# Side-chain substitutions in a minibinder against 6-carboxy-5,6,7,8-tetrahydropterin synthase

The target was 6-carboxy-5,6,7,8-tetrahydropterin synthase from a Pseudobdellovibrionaceae bacterium, or possibly one domain of that enzyme. The binder was a helical miniprotein of 92 residues.

Target sequence: MKNQNHKIPPSSPNPPIPSVELKLDFFLESARFLKFLPSTHPCAQLHGHSFKVILAFRGSIQPQIGWLEDYVVLEKKLRPILKQLDHQVLNEIPGLENPTTELICVWLYDKIKRKIKSLHQVTIRETHNTECSYPI

Starting binder sequence: NPIDPAYKEGLRRLVIRLLREKAARTGQTYTDAQYDGMFEYIFRNLASLYEDDGDDEEANETFFQAMSRVLGQPLTEEQRRELRRHIRRIFN

Computed backbone of the complex, before any changes:
Amino acid sequence: MKNQNHKIPPSSPNPPIPSVELKLDFFLESARFLKFLPSTHPCAQLHGHSFKVILAFRGSIQPQIGWLEDYVVLEKKLRPILKQLDHQVLNEIPGLENPTTELICVWLYDKIKRKIKSLHQVTIRETHNTECSYPI
Amino acid sequence: NPIDPAYKEGLRRLVIRLLREKAARTGQTYTDAQYDGMFEYIFRNLASLYEDDGDDEEANETFFQAMSRVLGQPLTEEQRRELRRHIRRIFN
């Protein structure tokens, strides 16, 4: 390999820190009704619903420790927020009086993002082939 | 509201001492800047545990578990007492 000595570059910058996405998923078991539907519509009556929630966290890992987030710390911060929805009637929660999947998704993002700045996106899937993600 | 820099510096010295002891045990060498980066990461995660007026005892235990994973061994009772003293000064 041939060496060329006519210019010495400046001090090399720090090596790039890897950026990663960490995803957690879990289920919420909640009750809701969608009051703006006709009273004859099944979803206008109180009913139980299982929601699969996927949280995506993004950021640079700490290069010497090797983690984006410590899982135990992350779970500790998430638990109080998730308890507000799990096994609850969503309509009774301020800000979720009309708890469509879309509005639940936004509500979760806003609550979690205040506590965990690495949150990138919330996705909610119902039992059929639909999902809502926020933000895009 | 704002964290007193003198109290944060006290915790910084303690945490970096523990990280240097781990590095010595594992044959690793880090620069001062790398130790600072590790501390700032640890401190950011610690501070987020206390942002709400939650149970300080549960938050302390959560932090001690995280530190044990970073250090690769359980914290001694003396280390837990030292950390608890500095945490109390910073967050109440």
């Amino acid at each position: 390999m041939k060496n060329q000595n006519h210019k010495i570059p400046p001090s090399s910058p720090n090596p790039p820190i890897p950026s990663v996405e960490l995803k957690l998923d879990f289920f919420l078991e909640s009750a809701r009704f969608l009051k703006f539907l006709p009273s004859t519509h099944p979803c206008a009556q109180l009913h139980g619903h299982s929601f699969k929630v996927i949280l995506a966290f993004r950021g640079s890992i700490q290069p010497q420790i090797g983690w984006l987030e410590d899982y135990v710390v992350l779970e500790k911060k998430l638990r109080p927020i998730l308890k507000q929805l799990d096994h609850q009637v969503l309509n009774e929660i301020p800000g979720l009086e009309n708890p469509t999947t879309e509005l639940i998704c936004v509500w979760l993002y806003d609550k979690i993002k205040r506590k965990i700045k690495s949150l990138h996106q919330v996705t909610i899937r119902e039992t059929h082939n639909t999902e809502c993600s926020y933000p895009i | 509201n704002p964290i007193d820099p003198a109290y944060k510096e006290g915790l910084r010295r303690l945490v970096i001492r523990l990280l240097r002891e781990k590095a010595a045990r594992t044959g690793q060498t880090y620069t001062d800047a790398q130790y600072d980066g590790m501390f700032e990461y640890i401190f950011r995660n610690l501070a987020s545990l206390y942002e709400d007026d939650g149970d300080d005892e549960e938050a302390n235990e959560t932090f001690f578990q995280a530190m044990s994973r970073v250090l690769g061994q359980p914290l001694t009772e003396e280390q837990r007492r030292e950390l608890r003293r500095h945490i109390r000064r910073i967050f109440n």

The site spanned a target loop and the helix after it. The loop mixed polar residues (Gln62, Gln64, Asp70) with hydrophobic ones (Ile65, Trp67, Leu68). The helix presented Val72 and Val73 beside a basic patch formed by Lys76, Lys77, Arg79 and nearby Lys115. All structures and outcomes described here were computational predictions, not measurements.

In the starting design, binder helix 2 ran from the target loop to the basic patch, while helix 3 lay against the target helix and reached back to the loop. Each trial was compared with the reference, meaning the best design up to that point.

## The target helix and its basic patch

Trial 1 introduced Ser48Glu + Thr62Tyr, after which the complex showed impaired predicted binding. In the reference, binder Ser48 hydrogen-bonded to target Lys77, and binder Thr62 sat against target Val72, Val73 and Lys76. The variant could not be placed reliably, so its contacts were unknown. Tyrosine may have been too large for the space threonine occupied, although loss of the serine hydrogen bond could also have contributed. Neither substitution was kept.

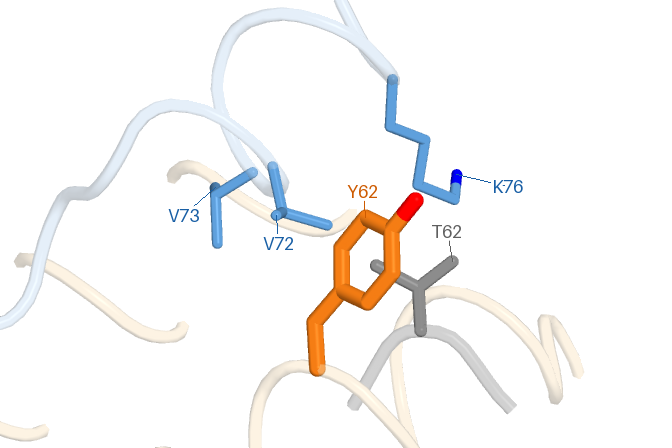
Binder Thr62Tyr beside target Val72, Val73 and Lys76, with the old side chain in gray, the new one in orange and target residues in blue. Only one of the repeated predictions is pictured each time, with dashes for its possible hydrogen bonds; the text follows the consensus of the predictions, so the two can differ.

With Leu49Arg + Asp52Glu in trial 2, the binder ended up binding far worse in the prediction. Binder Leu49 had rested on target Val73 and Lys76, and Asp52, in the following binder loop, had formed a salt bridge with target Lys115. No dependable binding arrangement emerged. Arginine beside the target's lysines plausibly traded hydrophobic packing for repulsion, while glutamate kept the charge of aspartate but changed its reach. The starting design remained the reference.

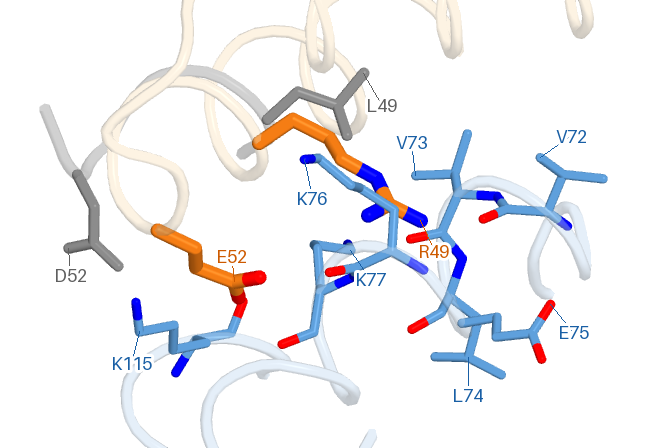
Binder Leu49Arg + Asp52Glu, overlaid on the reference pose, with target Val73, Lys76, Lys77 and Lys115.

Once Gln34Glu + Glu58Tyr was introduced in trial 3, the modelled interaction strengthened. On binder helix 3, Glu58 had formed salt bridges with target Lys76 and Arg79; Tyr58 instead lay against both and hydrogen-bonded to Arg79. Aromatic rings can pack well along such long basic side chains. Binder Glu34 only grazed target Gln64, against which Gln34 had packed.

Elsewhere, binder Tyr41 gained a hydrogen bond to the target Gly66 backbone, binder Ile42 reached target Leu68, and the backbone of binder Asn45 bonded to target Lys77. Some packing on target Val72, Val73 and Trp67 was lost. Neither substitution could be credited alone, and both were carried forward.

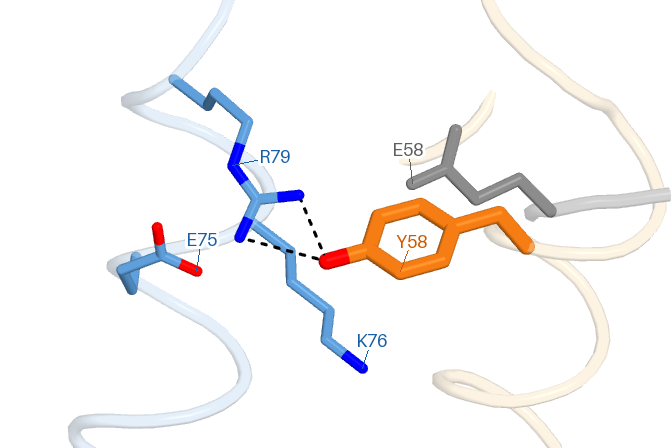
Binder Glu58Tyr with target Glu75, Lys76 and Arg79.

## Binder helix 2 and its neighbours

Trial 4 tested Glu34Tyr + Met38Phe + Asn45Phe, and predicted affinity worsened greatly. In the reference, binder Met38 lay on target Gln64 and Ile65, between the light contact of Glu34 and the backbone hydrogen bond of Asn45. The variant had no well-defined position on the target. Three new aromatic side chains along one face of helix 2 may have crowded the interface, and the set was discarded.

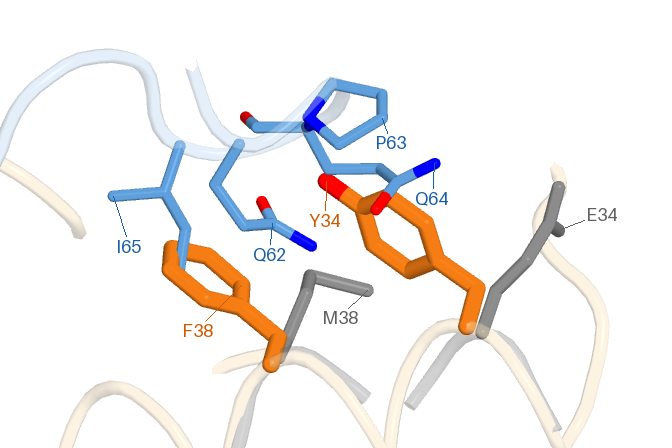
Binder Glu34Tyr + Met38Phe, overlaid on the reference pose, with target Gln62, Pro63, Gln64 and Ile65.

Following Leu49Met + Glu51Tyr in trial 5, the binder was predicted to bind much more weakly. In this reference, binder Leu49 leaned on target Lys77, and binder Glu51 just reached target Lys115. The new contacts could not be established. Removing an acid near the basic patch, or altering the shape at position 49, might have accounted for the loss. The reference was unchanged.

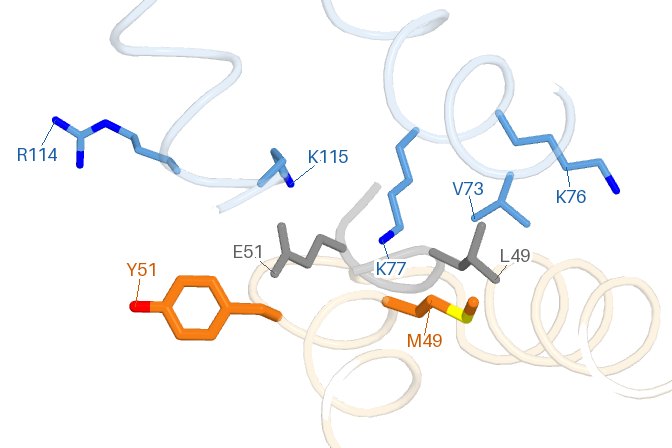
Binder Leu49Met + Glu51Tyr with target Val73, Lys76, Lys77, Arg114 and Lys115.

After Met38Glu + Ile42Met + Glu51Tyr in trial 6, the complex showed severely impaired computed binding. Binder Met38 and Ile42 had together covered target Ile65, with Ile42 also touching target Leu68. The variant's placement was uncertain, but a carboxylate at position 38 would probably have been costly to bury against isoleucine. Glu51Tyr had also appeared in the previous trial and remained a possible cause. None of the three was retained.

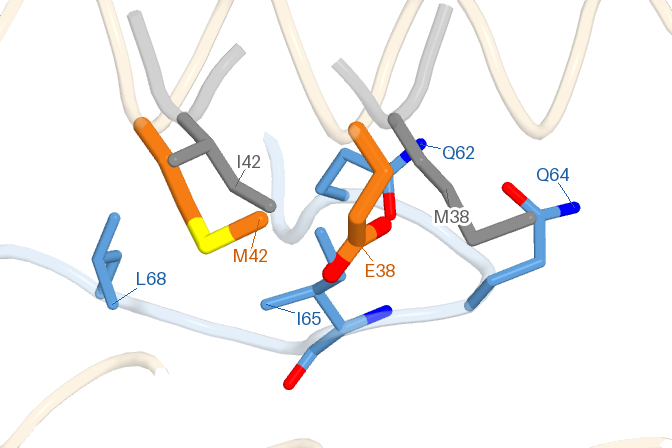
Binder Met38Glu + Ile42Met, overlaid on the reference pose, with target Gln62, Gln64, Ile65 and Leu68.

## Polar contacts and the packing around them

With Glu34Asp + Leu49Met + Arg69Glu in trial 7, the binder ended up with far worse expected binding. Arg69, on binder helix 3, had formed a salt bridge with target Asp70 and a hydrogen bond to the target Leu68 backbone. No reliable complex was obtained. Charge reversal would have set two acids side by side, a likely penalty, though it could not be separated from the changes on helix 2. The variant was dropped.

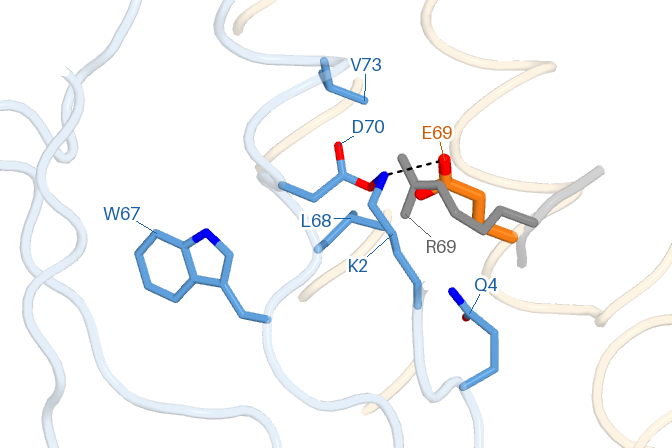
Binder Arg69Glu with target Trp67, Leu68, Asp70 and Val73.

Once Glu34Lys + Tyr41Phe was introduced in trial 8, the predicted interaction weakened sharply. Binder Tyr41 had nestled among target Gln62, Ile65 and Leu68 and hydrogen-bonded to the target backbone at Gly66 and Leu68. The variant gave no trustworthy pose. Phenylalanine keeps the ring but lacks the hydroxyl, which suggested that those bonds mattered, although the charge reversal at binder position 34 could also have contributed. The reference stood.

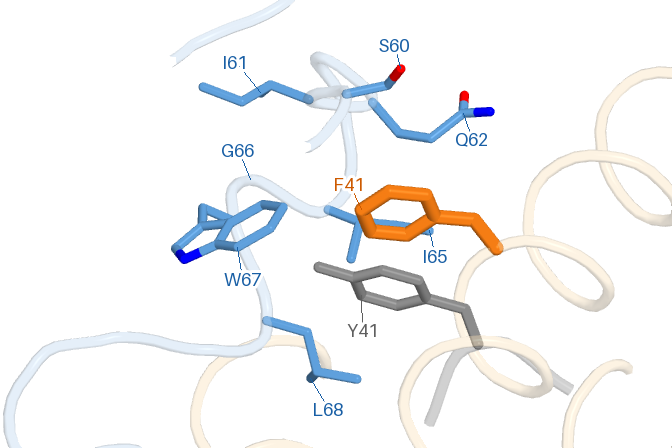
Binder Tyr41Phe with target Gln62, Ile65, Gly66, Trp67 and Leu68.

Trial 9 combined Met38Asp + Thr62Met + Arg69Met, and computed affinity fell steeply. Binder Met38 had covered target Gln64 and Ile65, binder Thr62 had met target Val73 and Lys76, and binder Arg69 had paired with target Asp70. The replacements' contacts were unresolved. Chemically, the set put a charge where packing had been and removed one where a salt bridge had been, and either could have been harmful. It was not kept.

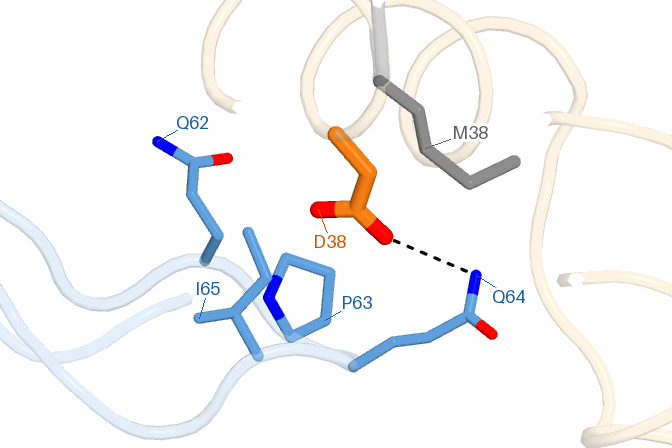
Binder Met38Asp with target Gln62, Pro63, Gln64 and Ile65.

Following Tyr30Phe + Glu51Asp + Tyr58Met in trial 10, the modelled binder bound much more weakly. Tyr30, in a binder loop, had rested on target Gln64, binder Glu51 had brushed target Lys115, and binder Tyr58 had engaged target Lys76 and Arg79. Methionine could not have reproduced the tyrosine's ring or hydroxyl, but without a credible pose the contacts did not identify the cause. The reference was retained.

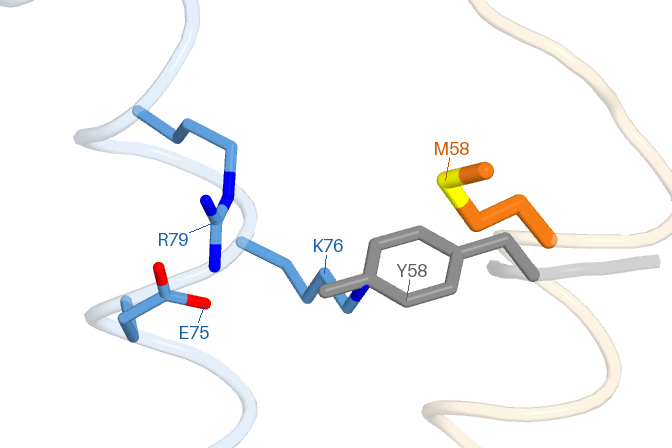
Binder Tyr58Met with target Glu75, Lys76 and Arg79.

After Ile42Phe + Leu46Ile + Thr62Glu in trial 11, the complex showed greatly impaired predicted binding. Binder Ile42 and Leu46 had both contacted target Leu68, and binder Thr62 had adjoined target Val73 and Lys76. The variant could not be positioned with confidence and was rejected. Tyrosine, methionine and glutamate at position 62 had now each accompanied a loss, consistent with limited room there, although none was tested alone.

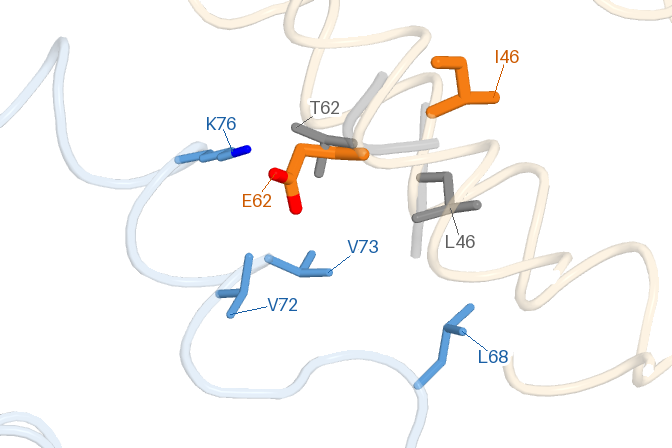
Binder Leu46Ile + Thr62Glu, overlaid on the reference pose, with target Leu68, Val72, Val73 and Lys76.

With Met38Leu + Leu49Phe + Asp52Glu in trial 12, the binder ended up binding far worse in the model. Binder Asp52 had touched target Pro80 while pairing with Lys115, and binder Met38 and Leu49 had packed against the target loop and helix, respectively. No clear arrangement was found, and the set was discarded. Because each substitution preserved charge or hydrophobic character, the result suggested that length and shape also mattered at one or more of these positions.

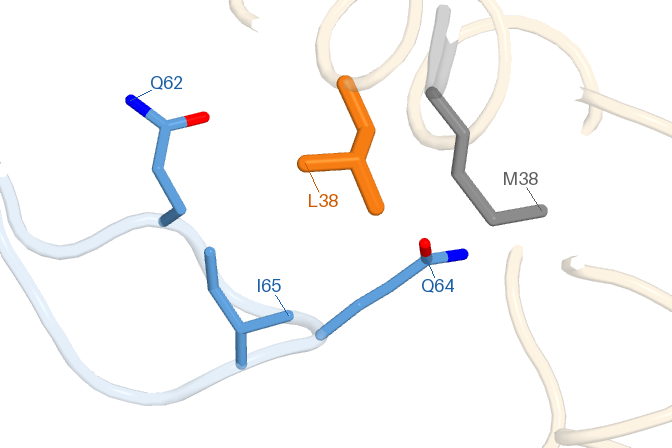
Binder Met38Leu with target Gln62, Gln64 and Ile65.

## Binder helix 3 opposite target Trp67 and Asp70

Once Glu34Asp + Asn45His + Arg69Gln was introduced in trial 13, the computed interaction weakened. Binder Gln69 only skimmed target Trp67 and Asp70, without the salt bridge or backbone hydrogen bond of arginine. Binder His45 lay against target Leu68, whereas Asn45 had bonded to target Lys77, and binder Asp34 remained marginal. The binder shifted: its Ile42 and Leu46 left target Leu68 and its Ser48 lost the hydrogen bond to target Lys77, although its Asp52 gained packing on target Lys115.

Glutamate, methionine and glutamine at binder position 69 had all appeared in poorer designs, which pointed to a need for positive charge opposite target Asp70. The reference did not change.

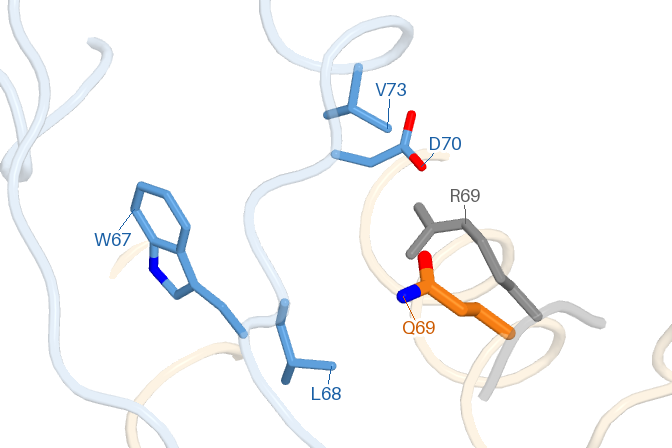
Binder Arg69Gln with target Trp67, Leu68, Asp70 and Val73.

Trial 14 tested Gln65Met + Ala66Phe, and predicted affinity improved. Binder Gln65 had made no consistent target contact, and binder Ala66 had scarcely reached target Leu68. Met65 now packed against target Val72, and Phe66 against target Trp67, Asp70 and Val73. Binder Tyr41 and Arg69 also gained contact with target Trp67, and binder Thr62 regained target Val72. In exchange, Tyr41 lost its bond to target Gly66, and both Tyr41 and Ile42 lost packing on target Leu68.

The larger nonpolar side chains probably covered a hydrophobic surface that had been underused. The pair entered the reference together.

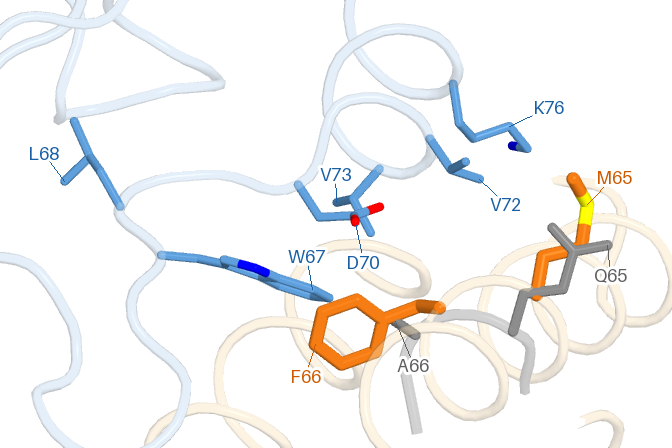
Binder Gln65Met + Ala66Phe with target Trp67, Leu68, Asp70, Val72 and Val73.

## The edges of the interface

Following Gly37Gln + Ala59Met in trial 15, the binder was expected to bind much more weakly. Binder Gly37 had made glancing contact with target Gln62, whereas Gln37 hydrogen-bonded to target Gln64. Binder Met59, like the alanine before it, hardly reached target Lys76, and binder Thr62 lost contact with target Val72. These modest changes did not explain so large a drop. Neither substitution was kept.

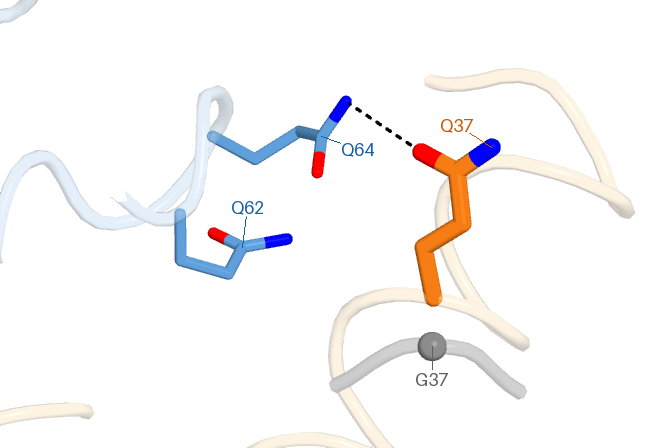
Binder Gly37Gln with target Gln62 and Gln64.

After Tyr7Asp + Gly54Phe + Tyr58Glu in trial 16, the complex showed improved predicted binding. Gly54, in a binder loop, had made no lasting contact, but Phe54 lay against target Lys76 and Pro80. Binder position 58 returned to glutamate, which only brushed Lys76 and lacked the tyrosine's hydrogen bond to target Arg79. Position 7, on binder helix 1, had no stable target contact before or after.

A proline ring and the aliphatic stem of lysine both suit an aromatic partner, so Phe54 may have taken over the packing role of Tyr58, though its effect was not isolated. All three substitutions were carried forward.

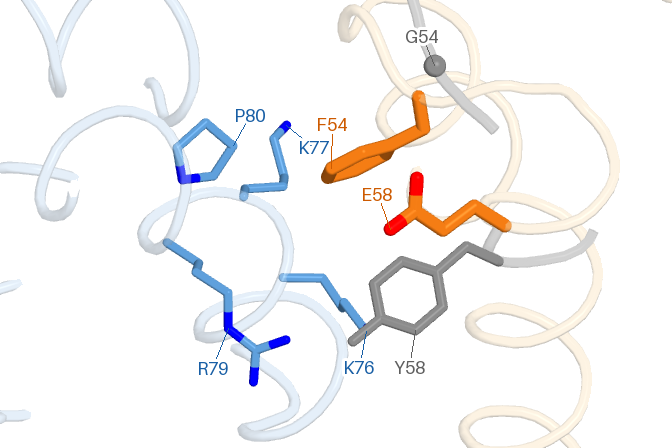
Binder Gly54Phe + Tyr58Glu with target Lys76, Lys77, Arg79 and Pro80.

## The whole interface

The design from trial 16 was the best overall, with a confidently modelled interface and far better predicted binding than the start. Its net changes were Tyr7Asp + Gln34Glu + Gly54Phe + Gln65Met + Ala66Phe.

Final binder sequence: NPIDPADKEGLRRLVIRLLREKAARTGQTYTDAEYDGMFEYIFRNLASLYEDDFDDEEANETFFMFMSRVLGQPLTEEQRRELRRHIRRIFN

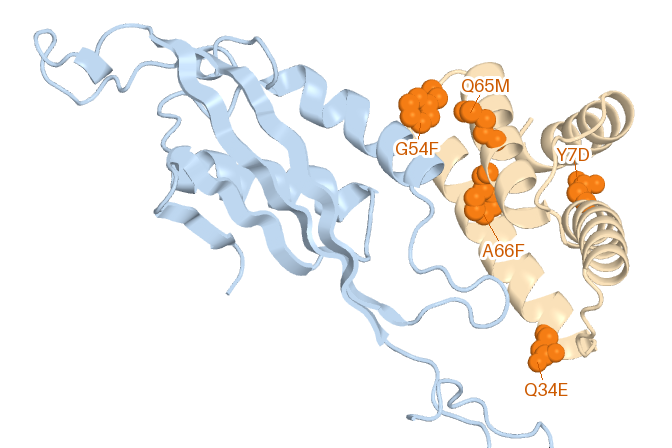
The whole final complex, with the target in pale blue, the binder in pale orange and side chains that differ from the start as orange spheres.

Because every trial combined substitutions, preferences at single positions remained inferences. Against the target loop, the predictions favored binder Met38, Ile42 and Val70 as nonpolar cover for target Ile65, with tyrosine at binder position 41. They favored large hydrophobic residues at binder positions 65 and 66 over target Trp67, Val72 and Val73, and an aromatic residue near target Lys76, best represented by binder Phe54. Small Thr62 and aliphatic Leu49 completed the binder's packing on the target helix. The favored polar partners were binder Arg69 for target Asp70, binder Asp52 for target Lys115 and binder Ser48 for target Lys77.

The predictions disfavored designs that replaced binder Met38, Ile42 or Leu49, even with other hydrophobic residues, and those that enlarged Thr62, lengthened Asp52, removed the Tyr41 hydroxyl or gave up the positive charge at position 69. Overall, they favored preserving these contacts while adding nonpolar side chains where unused binder positions faced hydrophobic target surface.